# Mutations in a nanobody designed against a Fis family regulator

The target was a Fis family transcriptional regulator from Catenovulum: MNKKQIKKTEKQIIEQLTKVCHLALAQIEGFVWLTHKVNYDQLQSSLIVICVFDTQASASQAQLKQQQITLKDWIVEHLKTVNICLNKPDKQIKLDNEQACEKQHQGNWHARISQL

The starting nanobody, numbered sequentially rather than by an antibody scheme: QVQLVESGGGLVQAGGSLRLSCAVSGRTLSNYDNGWFRQAPGKEREFVATINWSDGSTLYADSVKGRFTISRDTAKNMVFLQMNSLKIEDTALYYCAVLEPTKVNVGPIYGFRAYWGQGTQVTVSS

Computed backbone of the complex, before any changes:
């Protein structure tokens, strides 16, 4: 993709994932933030969304309530409105938590997310 | 620690108006959003509106666009929600929130550490 297309696509991703963040903040206890990483040469296969919880316990509770499915569905639905269809959503949408990053990476999210 | 006190809830007839207020105190935050969320009986809590404290940019849920207006008074550390053309479906416990951005060394970040008030009840009657 050229620079102009990349900038437009990045803005669209940010707008849509912001809407997902507001849904998650409202409905999913312990959800704190999300981020994404992407290679615009391979957008549909490389886009990864990481949903971060404050604790391991709240992340586990969200899984017991099947809220990881809810997050996946919101992300897939919102990205689809801007013509972004994830090839493997189950692998491209990940749950994580701040306690795990602190324990395993000393709070360094750059290091943790670079392993993906 | 951040403290949030909502006020202005009450009983109002459908088609009427109500103004909610939220006083924010405690720790000074320079880059955060204020928001309103609501929870009706038997339903999940839902996003209503946010305003960025620094630049005043706003975002609204589709269900309230054109009827609700979020605003702030930076001198008084207050945020407001003007609710017009109220519907029975707007009946809920309304929560004020402070959404503090997480400072991490990664790409774009969407989300915040949220601090919640206790809520103020809005009841819309027919």
């Amino acid at each position: 993709m050229n620079k102009k297309q990349i900038k437009k696509t990045e803005k669209q991703i940010i707008e849509q994932l912001t809407k997902v963040c507001h849904l998650a903040l409202a409905q999913i206890e312990g959800f704190v933030w999300l981020t994404h990483k992407v290679n615009y040469d391979q957008l549909q296969s490389s886009l990864i969304v990481i949903c971060v919880f404050d604790t391991q316990a709240s992340a586990s509770q969200a899984q017991l309530k099947q809220q990881q499915i809810t997050l996946k569905d919101w992300i897939v639905e919102h990205l689809k409105t801007v013509n972004i269809c994830l090839n493997k959503p189950d692998k491209q949408i990940k749950l994580d938590n701040e306690q795990a990053c602190e324990k395993q990476h000393q709070g360094n999210w750059h290091a943790r997310i670079s392993q993906l | 620690q951040v403290q949030l006190v909502e006020s202005g809830g009450g009983l109002v007839q459908a088609g009427g108006s109500l103004r909610l207020s939220c006083a924010v105190s405690g720790r000074t935050l320079s880059n955060y959003d204020n928001g309103w969320f609501r929870q009706a009986p038997g339903k999940e809590r839902e996003f209503v509106a946010t305003i960025n404290w620094s630049d005043g940019s706003t975002l609204y849920a589709d269900s309230v666009k054109g009827r609700f207006t979020i605003s702030r008074d930076t001198a008084k550390n207050m945020v407001f929600l003007q609710m017009n053309s109220l519907k029975i479906e707007d009946t809920a416990l309304y929560y004020c929130a402070v959404l503090e951005p997480t400072k991490v060394n990664v790409g774009p970040i969407y989300g915040f550490r949220a601090y919640w008030g206790q809520g103020t009840q809005v009841t819309v009657s027919s």

All structures and binding changes described here were predicted computationally, and none was measured.

1. The first variant combined V106G and P108Y in the binder's CDR3 loop. V106 had rested on target W109 and I113, while P108 lay against target H36 and hydrogen-bonded through its backbone to target T35. Relative to the starting design, which served as the reference, the pair weakened the predicted association. The variant could not be placed reliably on the target. Glycine removes a hydrophobic side chain and replacing proline frees the backbone, so either mutation may have loosened the loop.

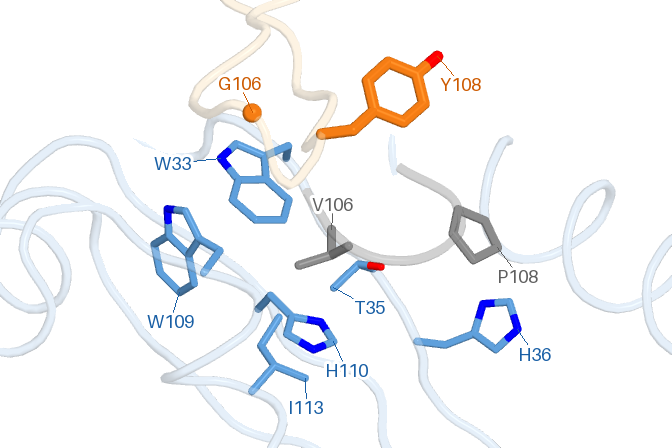
P108Y and V106G are overlaid on the reference pose, with old side chains gray, new ones orange, and target W33, T35, H36, W109, H110 and I113 blue. In every panel, a dashed line is a polar contact in that particular model; the text counts only contacts that most of the models share.

2. P108L replaced the same proline beside target T35 and H36, and R113K changed the CDR3 arginine that formed a salt bridge with target E98. Against the target, this variant was predicted to perform worse than the reference. Its binding mode was uncertain. Lysine keeps the charge but lacks arginine's reach and hydrogen-bonding geometry, which might have mattered, although the leucine could equally have been responsible.

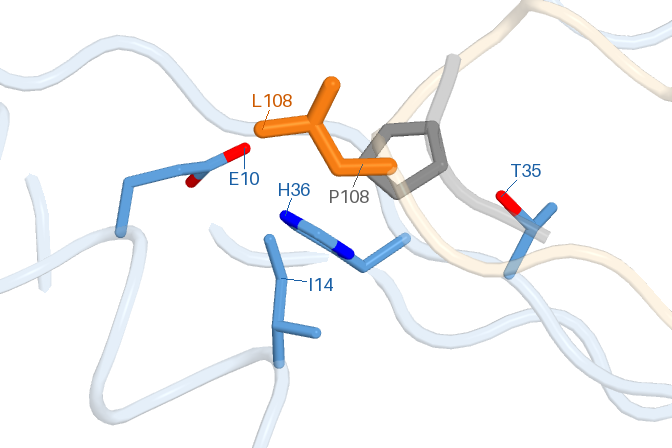
P108L is shown with target E10, I14, T35 and H36.

3. G111V and F112D altered adjacent CDR3 residues. G111 had only grazed target C21, V32 and W33, and F112 shared a main-chain hydrogen bond with target V32. This form of the binder was expected to grip far less tightly than the reference. No dependable complex emerged. A glycine so near the target may leave little room for a branched side chain, and aspartate would bring a negative charge toward a largely hydrophobic surface.

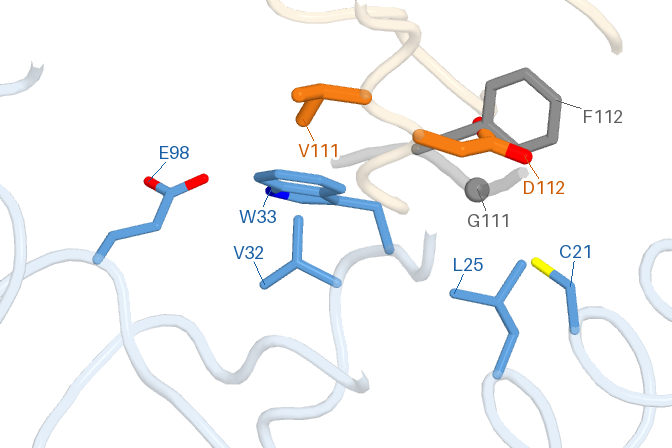
F112D and G111V are overlaid on the reference pose beside target C21, L25, V32, W33 and E98.

4. I109V and Y110V shortened two CDR3 side chains. Binder I109 had packed against target W33. Binder Y110 had contacted target I14, L17, C21, L34 and T35, with a hydrogen bond to H36 and a main-chain bond to L34. The mutations strengthened the computed association, and this variant became the reference. V109 only brushed target L34 and T35, while V110 kept the main-chain bond and sat against target I14, L17, T18 and L34. Valine favors an extended backbone and might have suited pairing with the target strand, but this comparison could not assign the gain to either mutation.

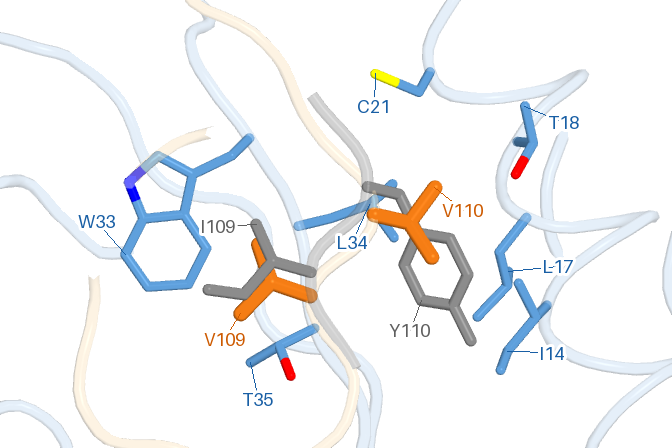
Y110V and I109V appear among target I14, L17, T18, C21, W33, L34 and T35.

5. V104I and R113N were made on that double-valine background. In CDR3, V104 had leaned on target W33 and W109, and R113 touched target V32 while pairing with E98. The variant performed far worse than the reference in the prediction, and its position on the target was unresolved. Asparagine is neutral and cannot replace a salt bridge, a plausible cause, though the larger isoleucine may also have crowded the tryptophans.

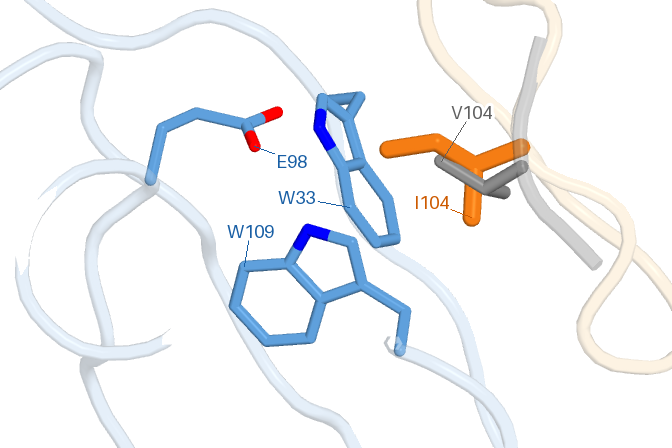
V104I is shown beside target W33, E98 and W109.

6. V110Y restored the tyrosine while retaining binder V109. The outgoing valine had contacted target I14, L17, T18 and L34. This form was predicted to grip the target more tightly, and it became the reference. Y110 kept the main-chain bond to target L34, spread across I14, L17, C21, L34, T35 and H36, and again hydrogen-bonded to H36. Elsewhere, binder L59 in CDR2 gained contact with target H22, and binder V106 with target W33. The ring probably filled the space between the target's helix and strand better than valine did. Because this design differed from the start only by I109V, it also isolated that mutation as beneficial, for reasons the contacts did not reveal.

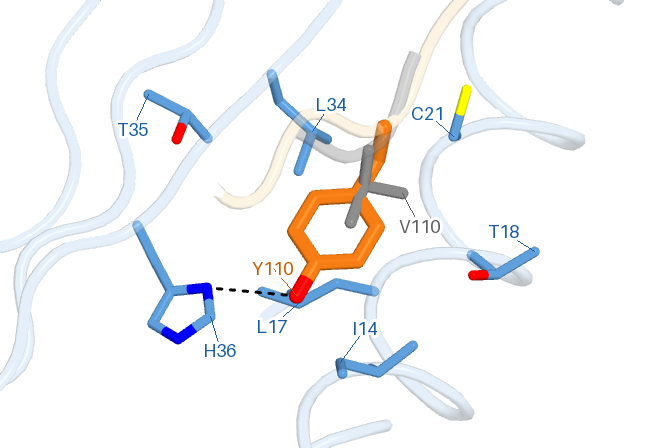
V110Y is drawn with target I14, L17, T18, C21, L34, T35 and H36.

7. G111L and A114P came next in CDR3. G111 lay in glancing contact with target C21, V32 and W33, whereas A114 had no consistent partner. Relative to the reference, the pair greatly weakened the modelled association. There was no trustworthy arrangement to inspect. The loss again fitted the idea of limited room at binder position 111, but proline could also have distorted the end of the loop.

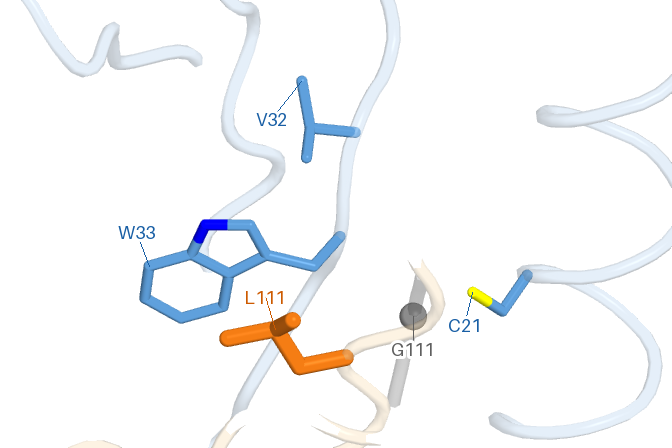
G111L appears next to target C21, V32 and W33.

8. R113I, on its own, exchanged the arginine paired with target E98 for a branched hydrophobic residue. The variant was computed to perform far worse than the reference. The isoleucine found no lasting contact, although binder F112 now touched target C21. The lost salt bridge was the likeliest cause, consistent with the earlier variants carrying lysine or asparagine here, and the added packing nearby evidently did not compensate.

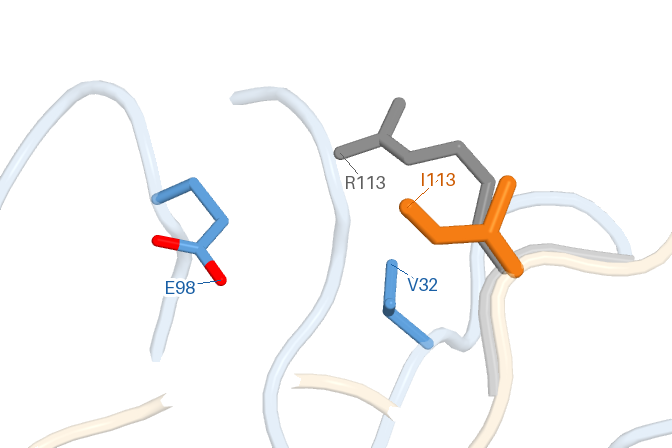
R113I is shown with target V32 and E98.

9. Y110F removed only the hydroxyl from the tyrosine that hydrogen-bonded to target H36 and covered the patch around I14, L17, C21 and L34. The resulting binder was expected to hold the target far less tightly than the reference. F110 preserved the main-chain bond to target L34 but packed only against I14. Binder P108 also reached target I14, while binder L59 left target H22, and CDR3 residue N105 lost its hydrogen bonds to target N108 and the backbone of target W109. The hydroxyl probably seated the ring and helped position the loop. Valine had been tolerated without one, so the need for that anchor may be particular to a large aromatic side chain.

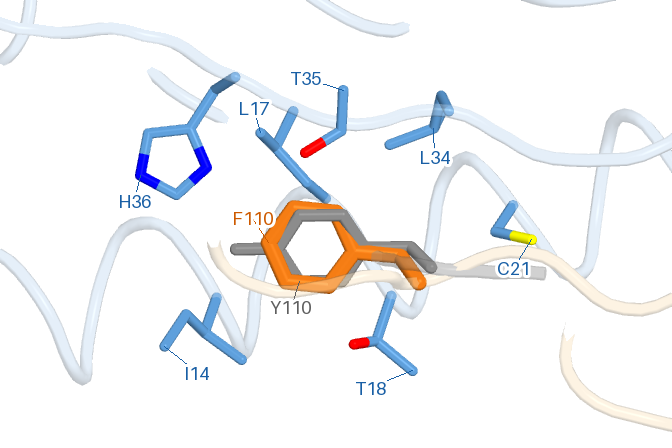
Y110F sits among target I14, L17, T18, C21, L34, T35 and H36.

10. V104S, V106N, Y110Q and G111F were introduced together. Both valines had rested on target W33 and W109, with V106 also reaching target H110 and I113. Binder Y110 lay between helix and strand, and G111 skimmed target C21, V32 and W33. The combination sharply weakened the predicted association relative to the reference, and yielded no well-defined complex. Making three packing residues polar probably sacrificed hydrophobic burial, and phenylalanine may not have fitted in the glycine's place. Their individual costs could not be separated.

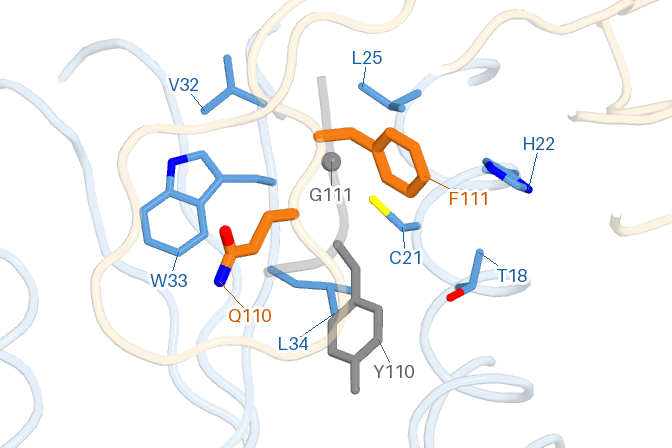
Y110Q and G111F are drawn with target T18, C21, H22, L25, V32, W33 and L34.

11. P108I and F112R changed residues whose backbones bonded to target T35 and V32, respectively; the proline also touched target H36. Against the target, this variant was predicted to fare worse than the reference. Both backbone bonds survived, and I108 contacted target I14 and H36. However, binder N105 lost its hydrogen bonds to target N108 and to the backbone of target W109 and H110. One or both mutations may have shifted the loop, giving up more around N105 than was gained locally.

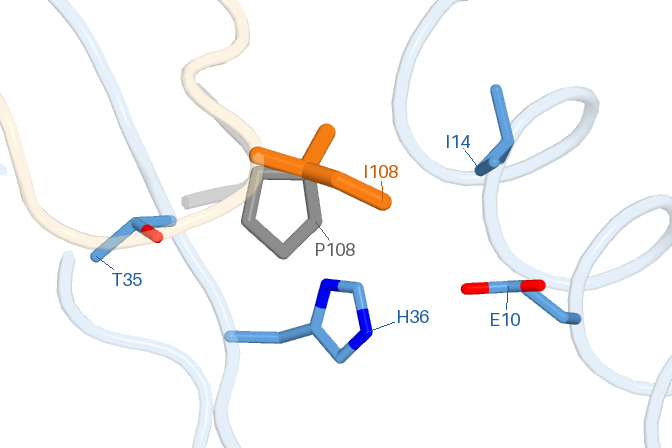
P108I appears beside target E10, I14, T35 and H36.

12. A114V enlarged a binder residue that had made no persistent contact with the target. In the model, this form gripped less tightly than the reference. V114 reached target L25, but its neighbor R113 lost the salt bridge to target E98. As with R113I, a new hydrophobic contact seemed a poor exchange for that charge pair.

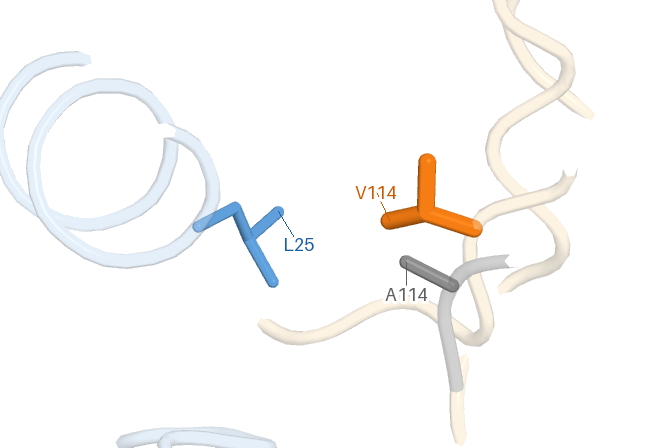
A114V is shown with target L25.

13. P108I, F112R and A114V were then combined with Y110G. Binder P108, Y110 and F112 had made backbone bonds to target T35, L34 and V32, respectively, with Y110 also packing broadly, while A114 had no regular partner. Relative to the reference, the set greatly weakened the computed association. No reliable placement was found. The first three mutations had already appeared in unfavorable variants, and removing the tyrosine side chain probably deepened the loss by vacating its hydrophobic site.

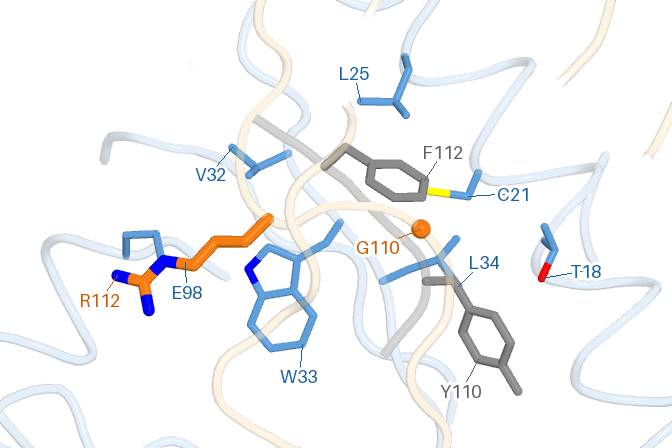
Y110G and F112R appear with target T18, C21, L25, V32, W33, L34 and E98.

14. P108W alone put a large aromatic residue in place of the proline that touched target H36 and bonded to T35. Its predicted performance was far worse than that of the reference. W108 kept both interactions and added target I14, and binder Y110 gained target T18, but binder V106 came away from target W33. These modest changes did not explain so large a loss. The bulky indole may have strained the loop in a way the contacts did not show.

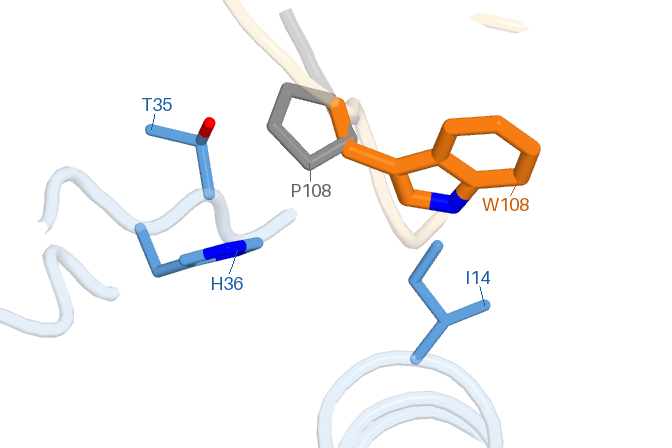
P108W is drawn beside target I14, T35 and H36.

15. S54N and D55G in CDR2 accompanied P108R and F112Y in CDR3. Neither CDR2 residue had engaged the target consistently; P108 had contacted target T35 and H36, and F112 the backbone of target V32. This form was predicted to grip more tightly, and it became the reference. N54 and G55 likewise had no stable partners. R108 lay against target I14 and kept the backbone bond to T35, Y112 kept the bond to V32, and binder V106 lost contact with target W33 and H110. The contacts offered no clear explanation, and no single mutation could be credited. A flexible arginine might have been easier to accommodate than the hydrophobic and aromatic residues tried at 108, but the gain could also have come from Y112 or indirectly from CDR2.

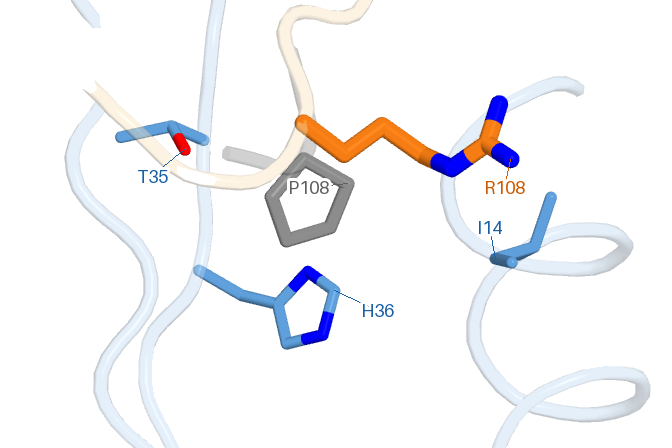
P108R is shown with target I14, T35 and H36.

Variant 15 was the best design overall. It carried S54N, D55G, P108R, I109V and F112Y, had a confidently modelled interface, and was predicted to bind far better than the start.

Its sequence was: QVQLVESGGGLVQAGGSLRLSCAVSGRTLSNYDNGWFRQAPGKEREFVATINWNGGSTLYADSVKGRFTISRDTAKNMVFLQMNSLKIEDTALYYCAVLEPTKVNVGRVYGYRAYWGQGTQVTVSS

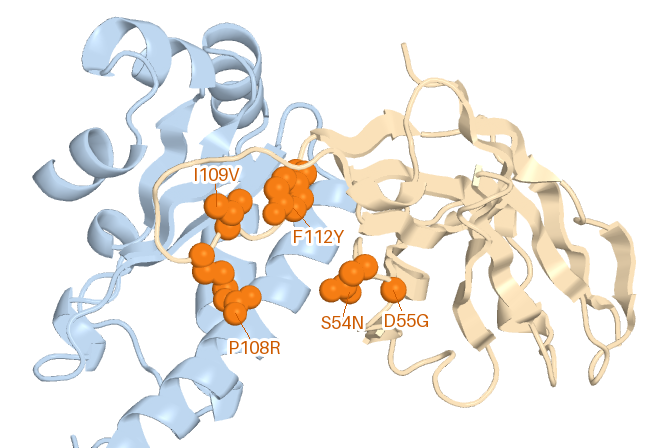
The whole final complex shows the target in pale blue and the binder in pale orange, with side chains that differ from the start as orange spheres.

For this target, the predictions favored a CDR3 running along the strand from target V32 to H36, held by backbone hydrogen bonds from binder positions 108, 110 and 112. The clearest side-chain preferences were tyrosine at 110, covering the hydrophobic patch while bonding to target H36, and arginine at 113, paired with target E98. Valine was preferred to isoleucine at binder 109, beside target W33. Arginine at 108 and tyrosine at 112 were supported only as part of a combination.

The favored design also kept binder V104 and V106 on the surface formed by target W33, W109 and I113, and binder N105 hydrogen-bonded to target N108 through H110. Framework residues F37, E44, R45 and F47, with CDR2 L59, covered the target helix at H22, A26 and Q27, though none was varied. The predictions argued against removing just the hydroxyl from binder Y110, placing tryptophan at 108, or disturbing the salt bridge from 113 or 114. Glycine remained the safest choice at binder 111, although its replacements were never tested alone. Extra hydrophobic contact was repeatedly disfavored when it came at the cost of the existing hydrogen bonds or the charge pair.